Side-chain swaps in a minibinder against a Streptomyces ATP-binding protein

The target is an ATP-binding protein from Streptomyces, possibly a single domain of it.

Target sequence: MDTAIASTARPRTVHHLLPSGPRAAGEARRSAARTLALHPVRCPQETACDILLIASELATNAVRHALPPYALTISLDRGRAGICVSDGSLSLPRRGDGHGPDATRGRGLQIVRALGADLFVSRSPRGKQVIAVITWRDP

Starting binder sequence: PVYFEGVSREEFRRLAADVLELLKRASPEERREIAEEFRSLVRELRRQTPNASEREVLGQLLFVFYQLLYLKLYARR

Here is the predicted structure of the unmutated complex.
């Protein structure tokens, strides 16, 4: 327990593959909880709960609307956290990926924004990354 | 608590150094892609945080940029 967690205040990045299907959200939440527990980031409890919820919602969104493989990446810094879920959706929307109501199924993303997070989407030939950044005042 | 503007000056320098180190490992094609993603990220960040200070915008920019670079280079290397 004494190795890496107390050594620095700079961002720490943790990367985990997520399972397909319904277990992804729980695994994302558990990974976020472990990351927060291991890094000495002073974070209000409400913000910590928000980070866990964001991880769960982004993972749910990816599994429901995107193609595998899925991964969670969390970066922690003083006063901010980046929660990223990546997927294997080849990115350029052509006909068929935005078909019907599932193209606008951003209920999880709306919840993430309502928690005060900034959302960024990055696309590449390798897949899509959805990044939520939440900030708080460092006491 | 005057450090609420993003990152402290020391943390900014460390983050910038990490970004520069990652960029040295990128191929010329990767650097071009990264530059395009960076410009898009800057526009999006400014649009979402119009009232943020210049230092806060830069700190947030470097933070998100570092995360994207980590993902791009980690996924293959």
């Amino acid at each position: 327990m004494d190795t890496a967690i107390a050594s620095t205040a700079r961002p720490r990045t943790v990367h985990h593959l997520l399972p397909s299907g319904p277990r992804a959200a729980g695994e994302a939440r558990r990974s976020a909880a472990r990351t927060l527990a291991l890094h000495p980031v002073r974070c209000p409890q409400e913000t910590a709960c928000d980070i866990l919820l964001i991880a769960s919602e982004l993972a749910t969104n990816a599994v429901r609307h995107a193609l595998p493989p899925y991964a969670l990446t969390i970066s922690l810094d003083r006063g901010r956290a980046g929660i990223c879920v990546s997927d294997g959706s080849l990115s350029l929307p052509r006909r068929g990926d935005g078909h019907g109501p599932d193209a606008t199924r951003g209920r999880g993303l709306q919840i993430v924004r309502a928690l005060g997070a900034d959302l960024f989407v990055s696309r590449s030939p390798r897949g899509k990354q959805v990044i939520a950044v939440i900030t708080w005042r460092d006491p | 608590p005057v450090y609420f503007e993003g990152v402290s000056r020391e943390e900014f320098r460390r983050l910038a150094a990490d970004v520069l180190e990652l960029l040295k490992r990128a191929s010329p094609e990767e650097r071009r892609e990264i530059a395009e993603e960076f410009r898009s990220l800057v526009r999006e960040l400014r649009r979402q945080t119009p009232n943020a200070s210049e230092r806060e915008v830069l700190g947030q920019l470097l933070f998100v940029f570092y995360q994207l670079l980590y993902l791009k280079l980690y996924a293959r290397r």

However plausible they seem, all the structures and binding effects here are predictions, not measurements.

The first mutant carries G6S, in a binder loop where the glycine only grazes the target's R78 and R80. Set against the starting design, which is our template, it is predicted to be an equivalent binder. The serine finds no lasting contact, although the binder's D18 now rests against the target's R10 and hydrogen bonds to its backbone. The swap is not kept.

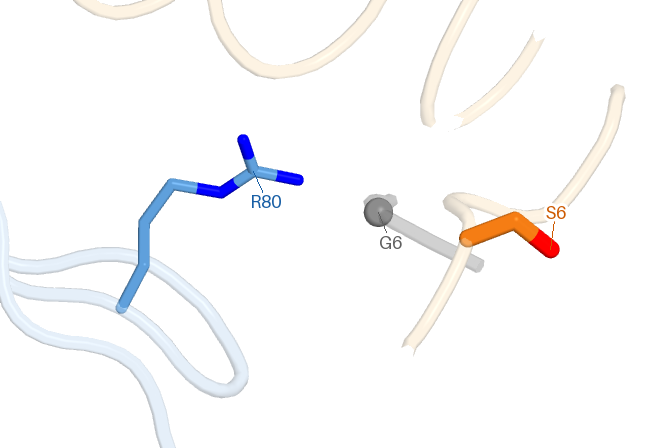
G6S near the target's R80, with the old side chain in gray, the new one in orange and target residues in blue. Throughout, dashed lines are the polar contacts of just the one model drawn; some don't hold up in repeat predictions, and the text doesn't count them.

E11D shortens an acidic side chain in the binder's first helix. The glutamate lies against the target's R78 and forms a salt bridge with it, but also sits near the like charge of the target's D77. The mutant's affinity is estimated to be close to the template's. Aspartate has no steady contact with the target, so the lost attraction may be offset by the lost repulsion. The template keeps E11.

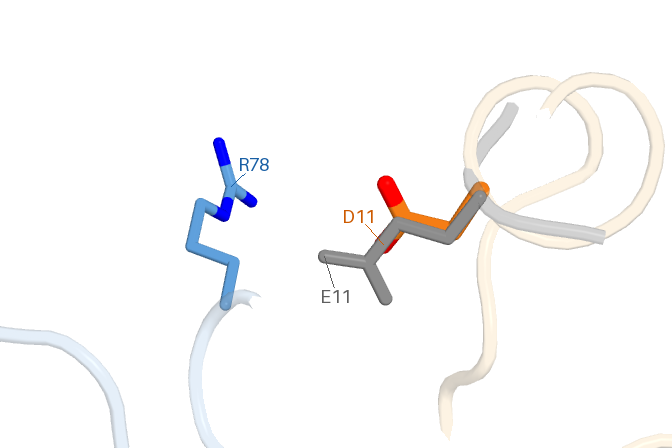
E11D and the target's R78, with the old binder laid onto the new pose.

Q60, in the binder's third helix, hydrogen bonds to the target's R80 and D118 and leans on its V133. Carrying Q60E, the binder is probably weaker than the template. No reliable pose emerges, so the explanation has to come from chemistry. A glutamine amide can both donate and accept hydrogen bonds, which suits a site between an arginine and an aspartate. Glutamate gives up the donor and would put a negative charge beside D118. Q60 stays.

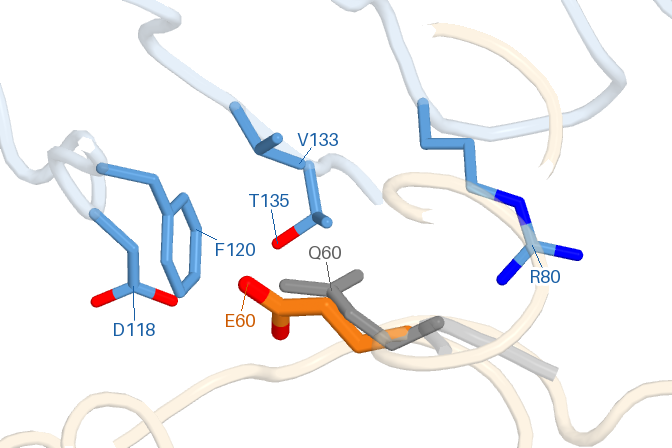
Q60E among the target's R80, D118, F120, V133 and T135.

F63Y adds a hydroxyl to a ring in the same helix. The phenylalanine lies across a broad patch of the target made of P11, S75, D77, R80, A81, G82 and V133. Once the swap is made, the binder is expected to grip more loosely than the template does. Its placement on the target is uncertain, but a reasonable guess is that the ring's tip has little room for an extra polar group. The swap is dropped.

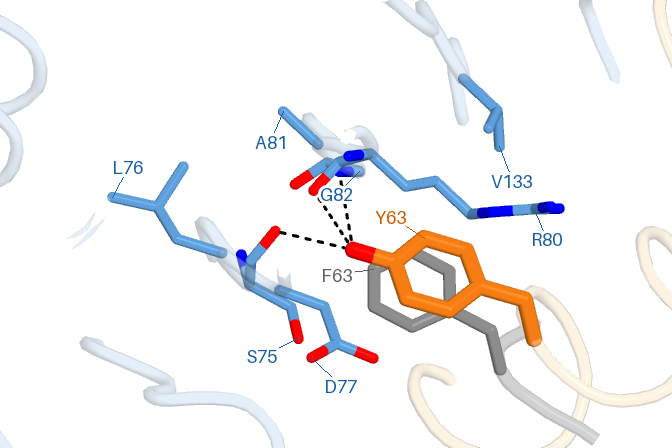
F63Y with the target's S75, L76, D77, R80, A81, G82 and V133.

F63E puts a carboxylate in place of that same ring, with its wide contact from the target's P11 to V133. Were the binder to take it on, the predicted result would be a loss of binding. Again there is no trustworthy pose. Glutamate probably covers the patch poorly, and its charge would be partly shielded from water near the target's D77. The template retains F63.

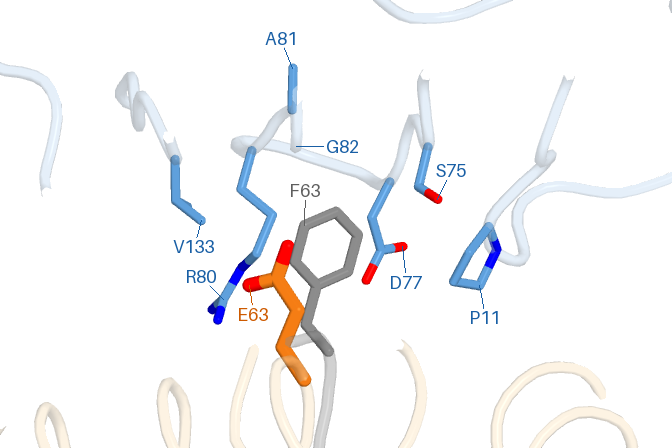
F63E laid onto the earlier design's pose, with the target's P11, S75, D77, R80, A81, G82 and V133.

V64I enlarges the next binder residue, a valine resting on the target's F120. In silico, this should not alter affinity. Isoleucine keeps that contact and also reaches the target's V133, so the extra carbon seems to fit without adding much. The template is unchanged.

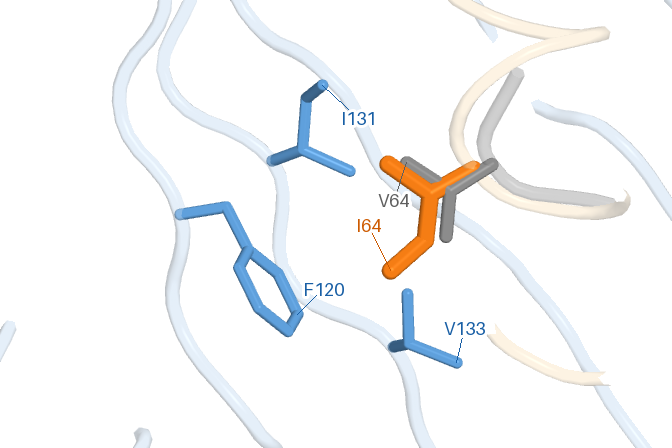
V64I beside the target's F120, I131 and V133.

V7A trims a binder loop residue that only brushes the target's R80. The mutant is predicted to bind about as well as the template. Alanine makes no persistent contact, while elsewhere the binder's E37 settles against the target's S124. The valine was probably contributing little, and the swap is not carried forward.

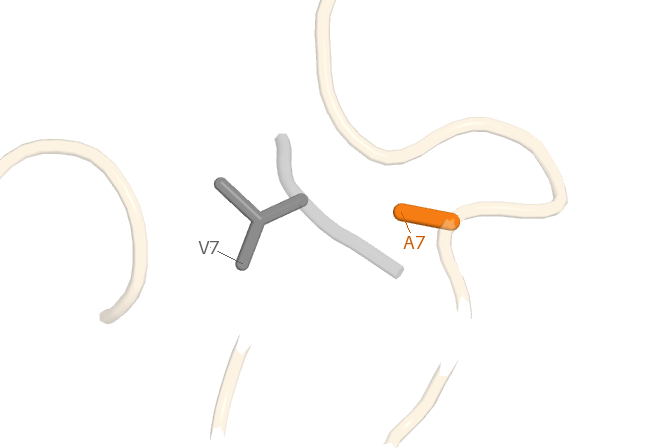
V7A, with the old binder laid onto the new pose and no target residue close enough to draw.

P1G replaces the binder's first residue, a proline with no regular partner on the target. Affinity is estimated to stay near the template's. The glycine makes only glancing contact with the target's D118, as one might expect at a loose chain end. P1 remains.

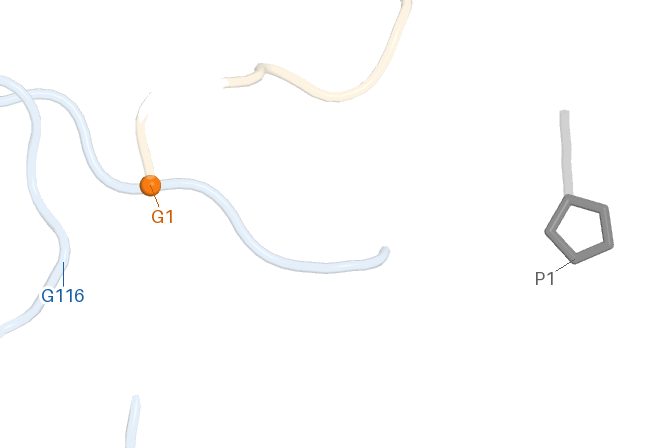
P1G near the target's G116, with the old binder laid onto the new pose.

T49H falls in the loop after the binder's second helix, where the threonine has no stable contact with the target. With this swap, the binder is probably stronger than the template. Histidine lies against the target's D118 and hydrogen bonds to it. Elsewhere, the binder's E37 gains a hydrogen bond to the target's S122, and its V64 meets the target's V133. The likely reason for the gain is that the longer side chain carries a donor to a carboxylate that threonine did not engage. This mutant becomes the template.

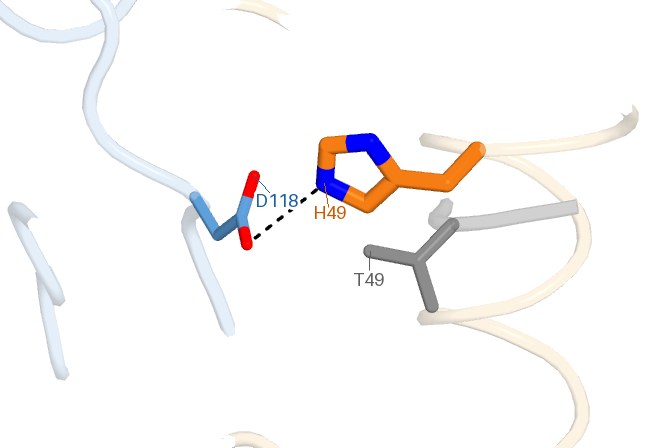
T49H and the target's D118.

E44Q removes a charge from the binder's second helix, where the glutamate lies on the target's F120. Once it is made, the binder is expected to hold the target more tightly than the template does. Glutamine stays on F120 and adds a hydrogen bond to the backbone of the target's V121, though the binder's V64 slips off the target's V133. A neutral amide is probably easier to press against an aromatic ring, and it can donate to a backbone carbonyl, which a carboxylate cannot. The template now carries T49H and E44Q.

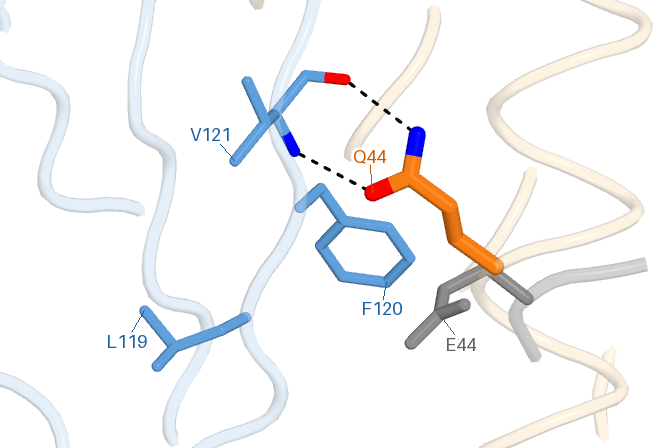
E44Q with the target's L119, F120 and V121.

L41Y changes another second-helix residue, a leucine that also rests on the target's F120. Were the binder to adopt it, the modelled result would be weaker binding. Yet tyrosine keeps F120, reaches the target's I131 and S122, and hydrogen bonds to that serine. The binder's Q60 loses touch with the target's V133, and its K72 moves away from the like charge of the target's R126. These contacts do not clearly explain the loss, though the bulky ring may shift how the helices sit. L41 is retained.

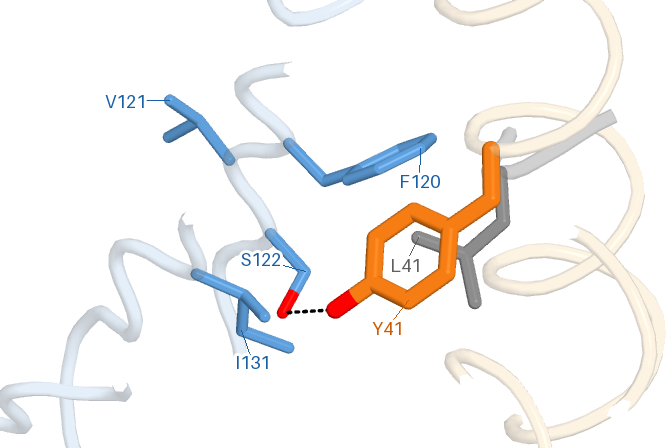
L41Y among the target's F120, V121, S122 and I131.

A75R lies at the end of the binder's third helix, where alanine touches the target's H15 and makes a backbone hydrogen bond with it. In silico, the swap should leave affinity about where it is. Arginine still lies against H15 but the hydrogen bond is gone, while the binder's V64 picks up the target's I131 and V133. These changes may roughly cancel, and the template keeps its alanine.

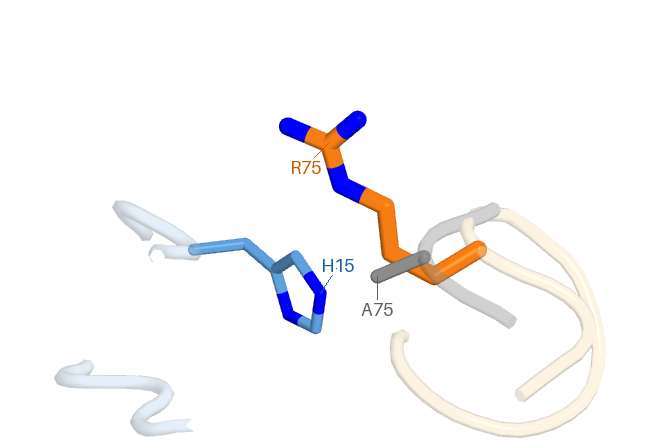
A75R beside the target's H15.

F63L returns to the binder's ring that spans the target's P11, S75, D77, R80, A81, G82 and V133. Set against the template, the mutant is predicted to be an equivalent binder. Leucine covers only P11, R80 and A81. The binder's Q60 loses its hydrogen bonds to the target's R80 and D118, and its L71 leaves the target's T73. In return, the binder's V64 reaches the target's I131 and its Q67 hydrogen bonds to the target's S75. Alongside the tyrosine and glutamate results, this suggests that nonpolar character matters more here than a ring does, perhaps because the neighbors can adjust. The swap is not kept.

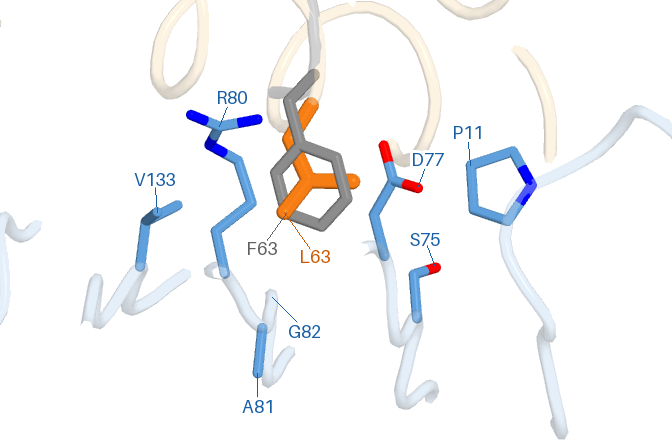
F63L with the target's P11, S75, D77, R80, A81, G82 and V133.

R77N changes the binder's last residue, which has no sustained contact with the target. The estimated affinity is much the same as the template's. Asparagine finds no partner either, so the charge on this tail residue seems to matter little. The binder keeps R77.

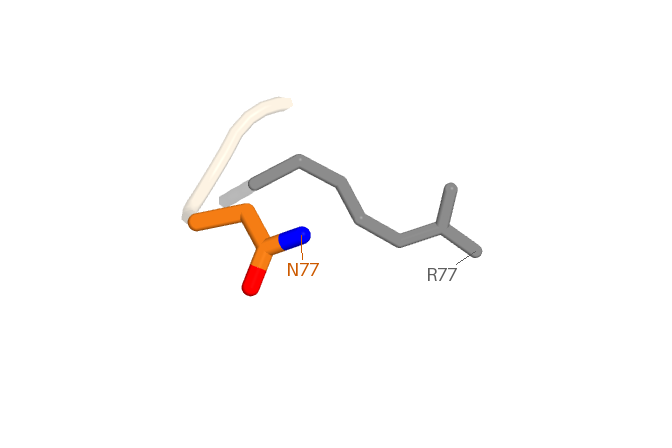
R77N, with no target residue near enough to be drawn.

F63Y is now made in the template that carries H49 and Q44, where the phenylalanine still covers the target's patch around R80, A81 and G82. Carrying it, the binder is probably weaker than the template. This time there is a pose to read. Tyrosine lies on the target's P11, D77, R80, A81 and V133 and hydrogen bonds to the backbone of S75, R80 and G82. However, the binder's Q67 loses its hydrogen bonds to the backbone of the target's T73 and G82, and the binder's K72 again draws away from the target's R126. The hydroxyl appears to win its bonds at a neighbor's expense, and burying it may carry a cost of its own. F63 stays.

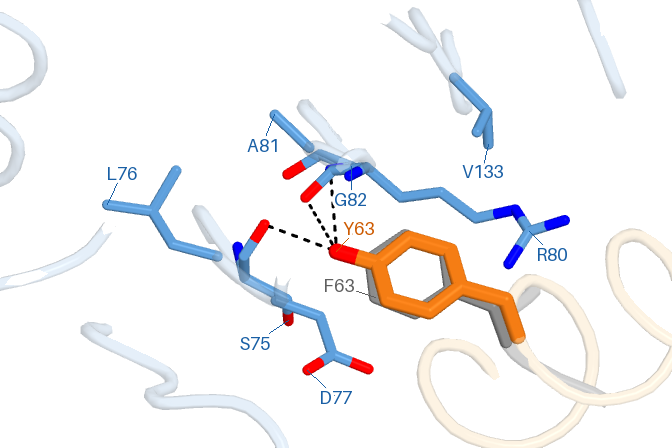
F63Y in the updated template, with the target's S75, L76, D77, R80, A81, G82 and V133.

V64L revisits the binder's valine on the target's F120. With leucine there, the binder is expected to grip about as tightly as the template does. The F120 contact survives, but the binder's Q60 leaves the target's V133, and its Q67 loses the backbone bonds to the target's T73 and G82. Since those bonds go here with no evident penalty, their loss is unlikely to be the whole explanation for F63Y. Position 64 seems content with any of the branched hydrocarbon side chains tried, and valine remains.

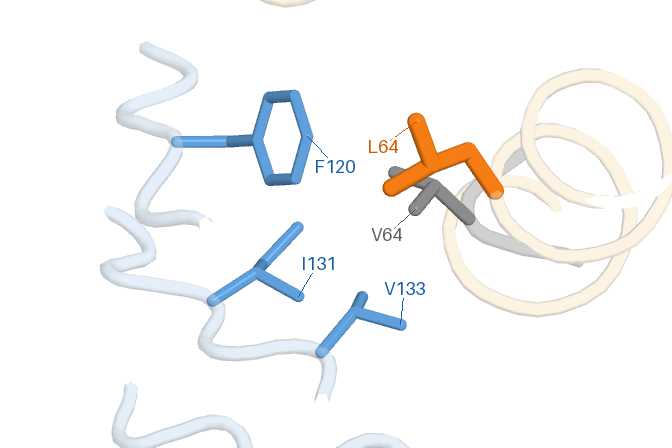
V64L beside the target's F120, I131 and V133.

R77K keeps the positive charge at the binder's tail, where arginine has no settled contact with the target. Were the binder to take it on, the prediction is no change in binding. Lysine is just as unengaged, which agrees with the asparagine result. The template stands.

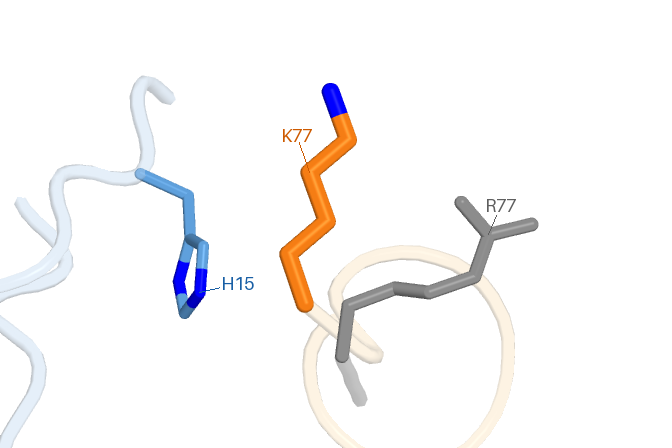
R77K with the target's H15.

L41T puts a smaller, more polar residue in place of the binder's leucine on the target's F120. In silico, this should lower affinity. Threonine still touches F120, but the binder's E37 loses its hydrogen bond to the target's S122. With both tyrosine and threonine faring worse, the site seems to prefer a medium-sized, wholly nonpolar side chain. The swap is discarded.

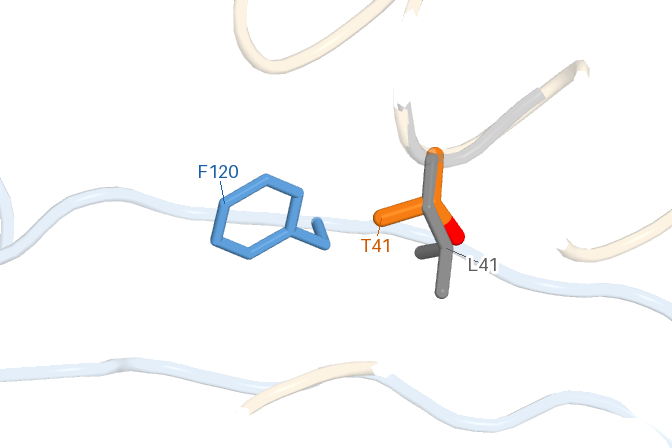
L41T and the target's F120.

L71D introduces a charge into the binder's third helix, where leucine lies against the target's T73 and C84. Set against the template, the mutant is predicted to be a stronger binder. Aspartate hydrogen bonds to the target's T73, S86 and Q129, and nestles against C84 and Q129. Nearby, the binder's Q67 gains a hydrogen bond to the target's S75 and contact with its C84 and I131. The likely reason is that this part of the target is rich in hydroxyl and amide donors, which a short carboxylate can satisfy and leucine cannot. The swap is kept.

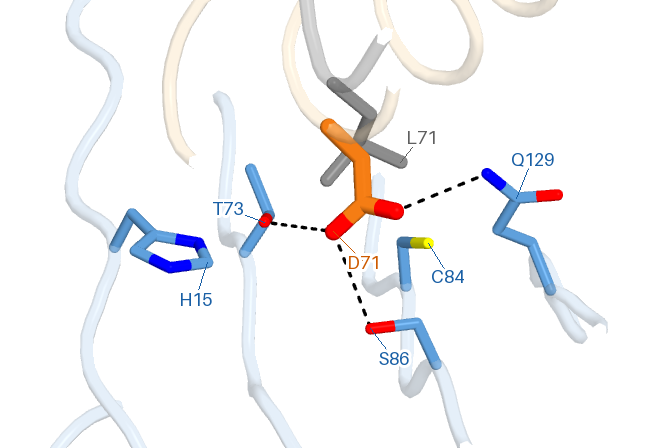
L71D among the target's H15, T73, C84, S86 and Q129.

The best design overall combines E44Q, T49H and L71D. It is predicted to bind far better than the starting design, and its interface is modelled with confidence.

Final binder sequence: PVYFEGVSREEFRRLAADVLELLKRASPEERREIAEEFRSLVRQLRRQHPNASEREVLGQLLFVFYQLLYDKLYARR

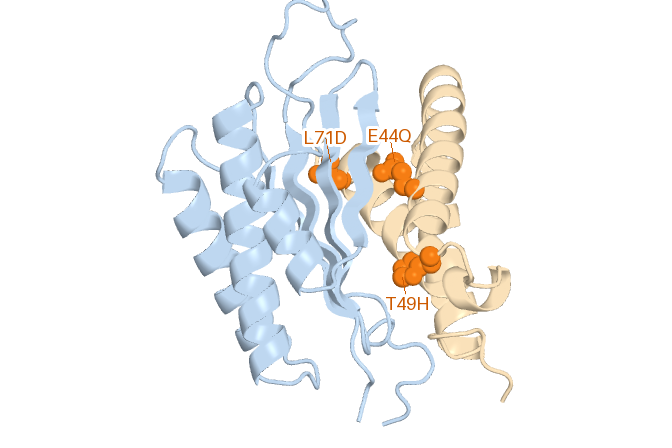
The whole final complex, with the target in pale blue, the binder in pale orange and the side chains that differ from the start as orange spheres.

The predictions favor a binder that lays its second and third helices across the target's strands, with nonpolar side chains at the center. The target's F120 is covered by the binder's L41, Q44, L45 and V64. Position 41 does best with leucine, while 64 accepts valine, isoleucine or leucine. Position 63 wants phenylalanine or leucine on the patch around the target's R80 and A81.

Around that center, the predictions favor polar groups matched to their partners: glutamine at 44 for the backbone of the target's V121, histidine at 49 for its D118, glutamine at 60 between its R80 and D118, and aspartate at 71 for its T73, S86 and Q129. The binder's Q48 and Q67 also make hydrogen bonds in the final model, though neither is tested by a swap. The changes tried at binder positions 1, 6, 7, 11, 75 and 77 make little predicted difference.

The choices to avoid, on these predictions, are glutamate at 44, 60 or 63, tyrosine at 41 or 63, and threonine at 41. Both tyrosines add hydrogen bonds and are still predicted to weaken binding, so a new bond is best judged together with the fit of the side chain that brings it.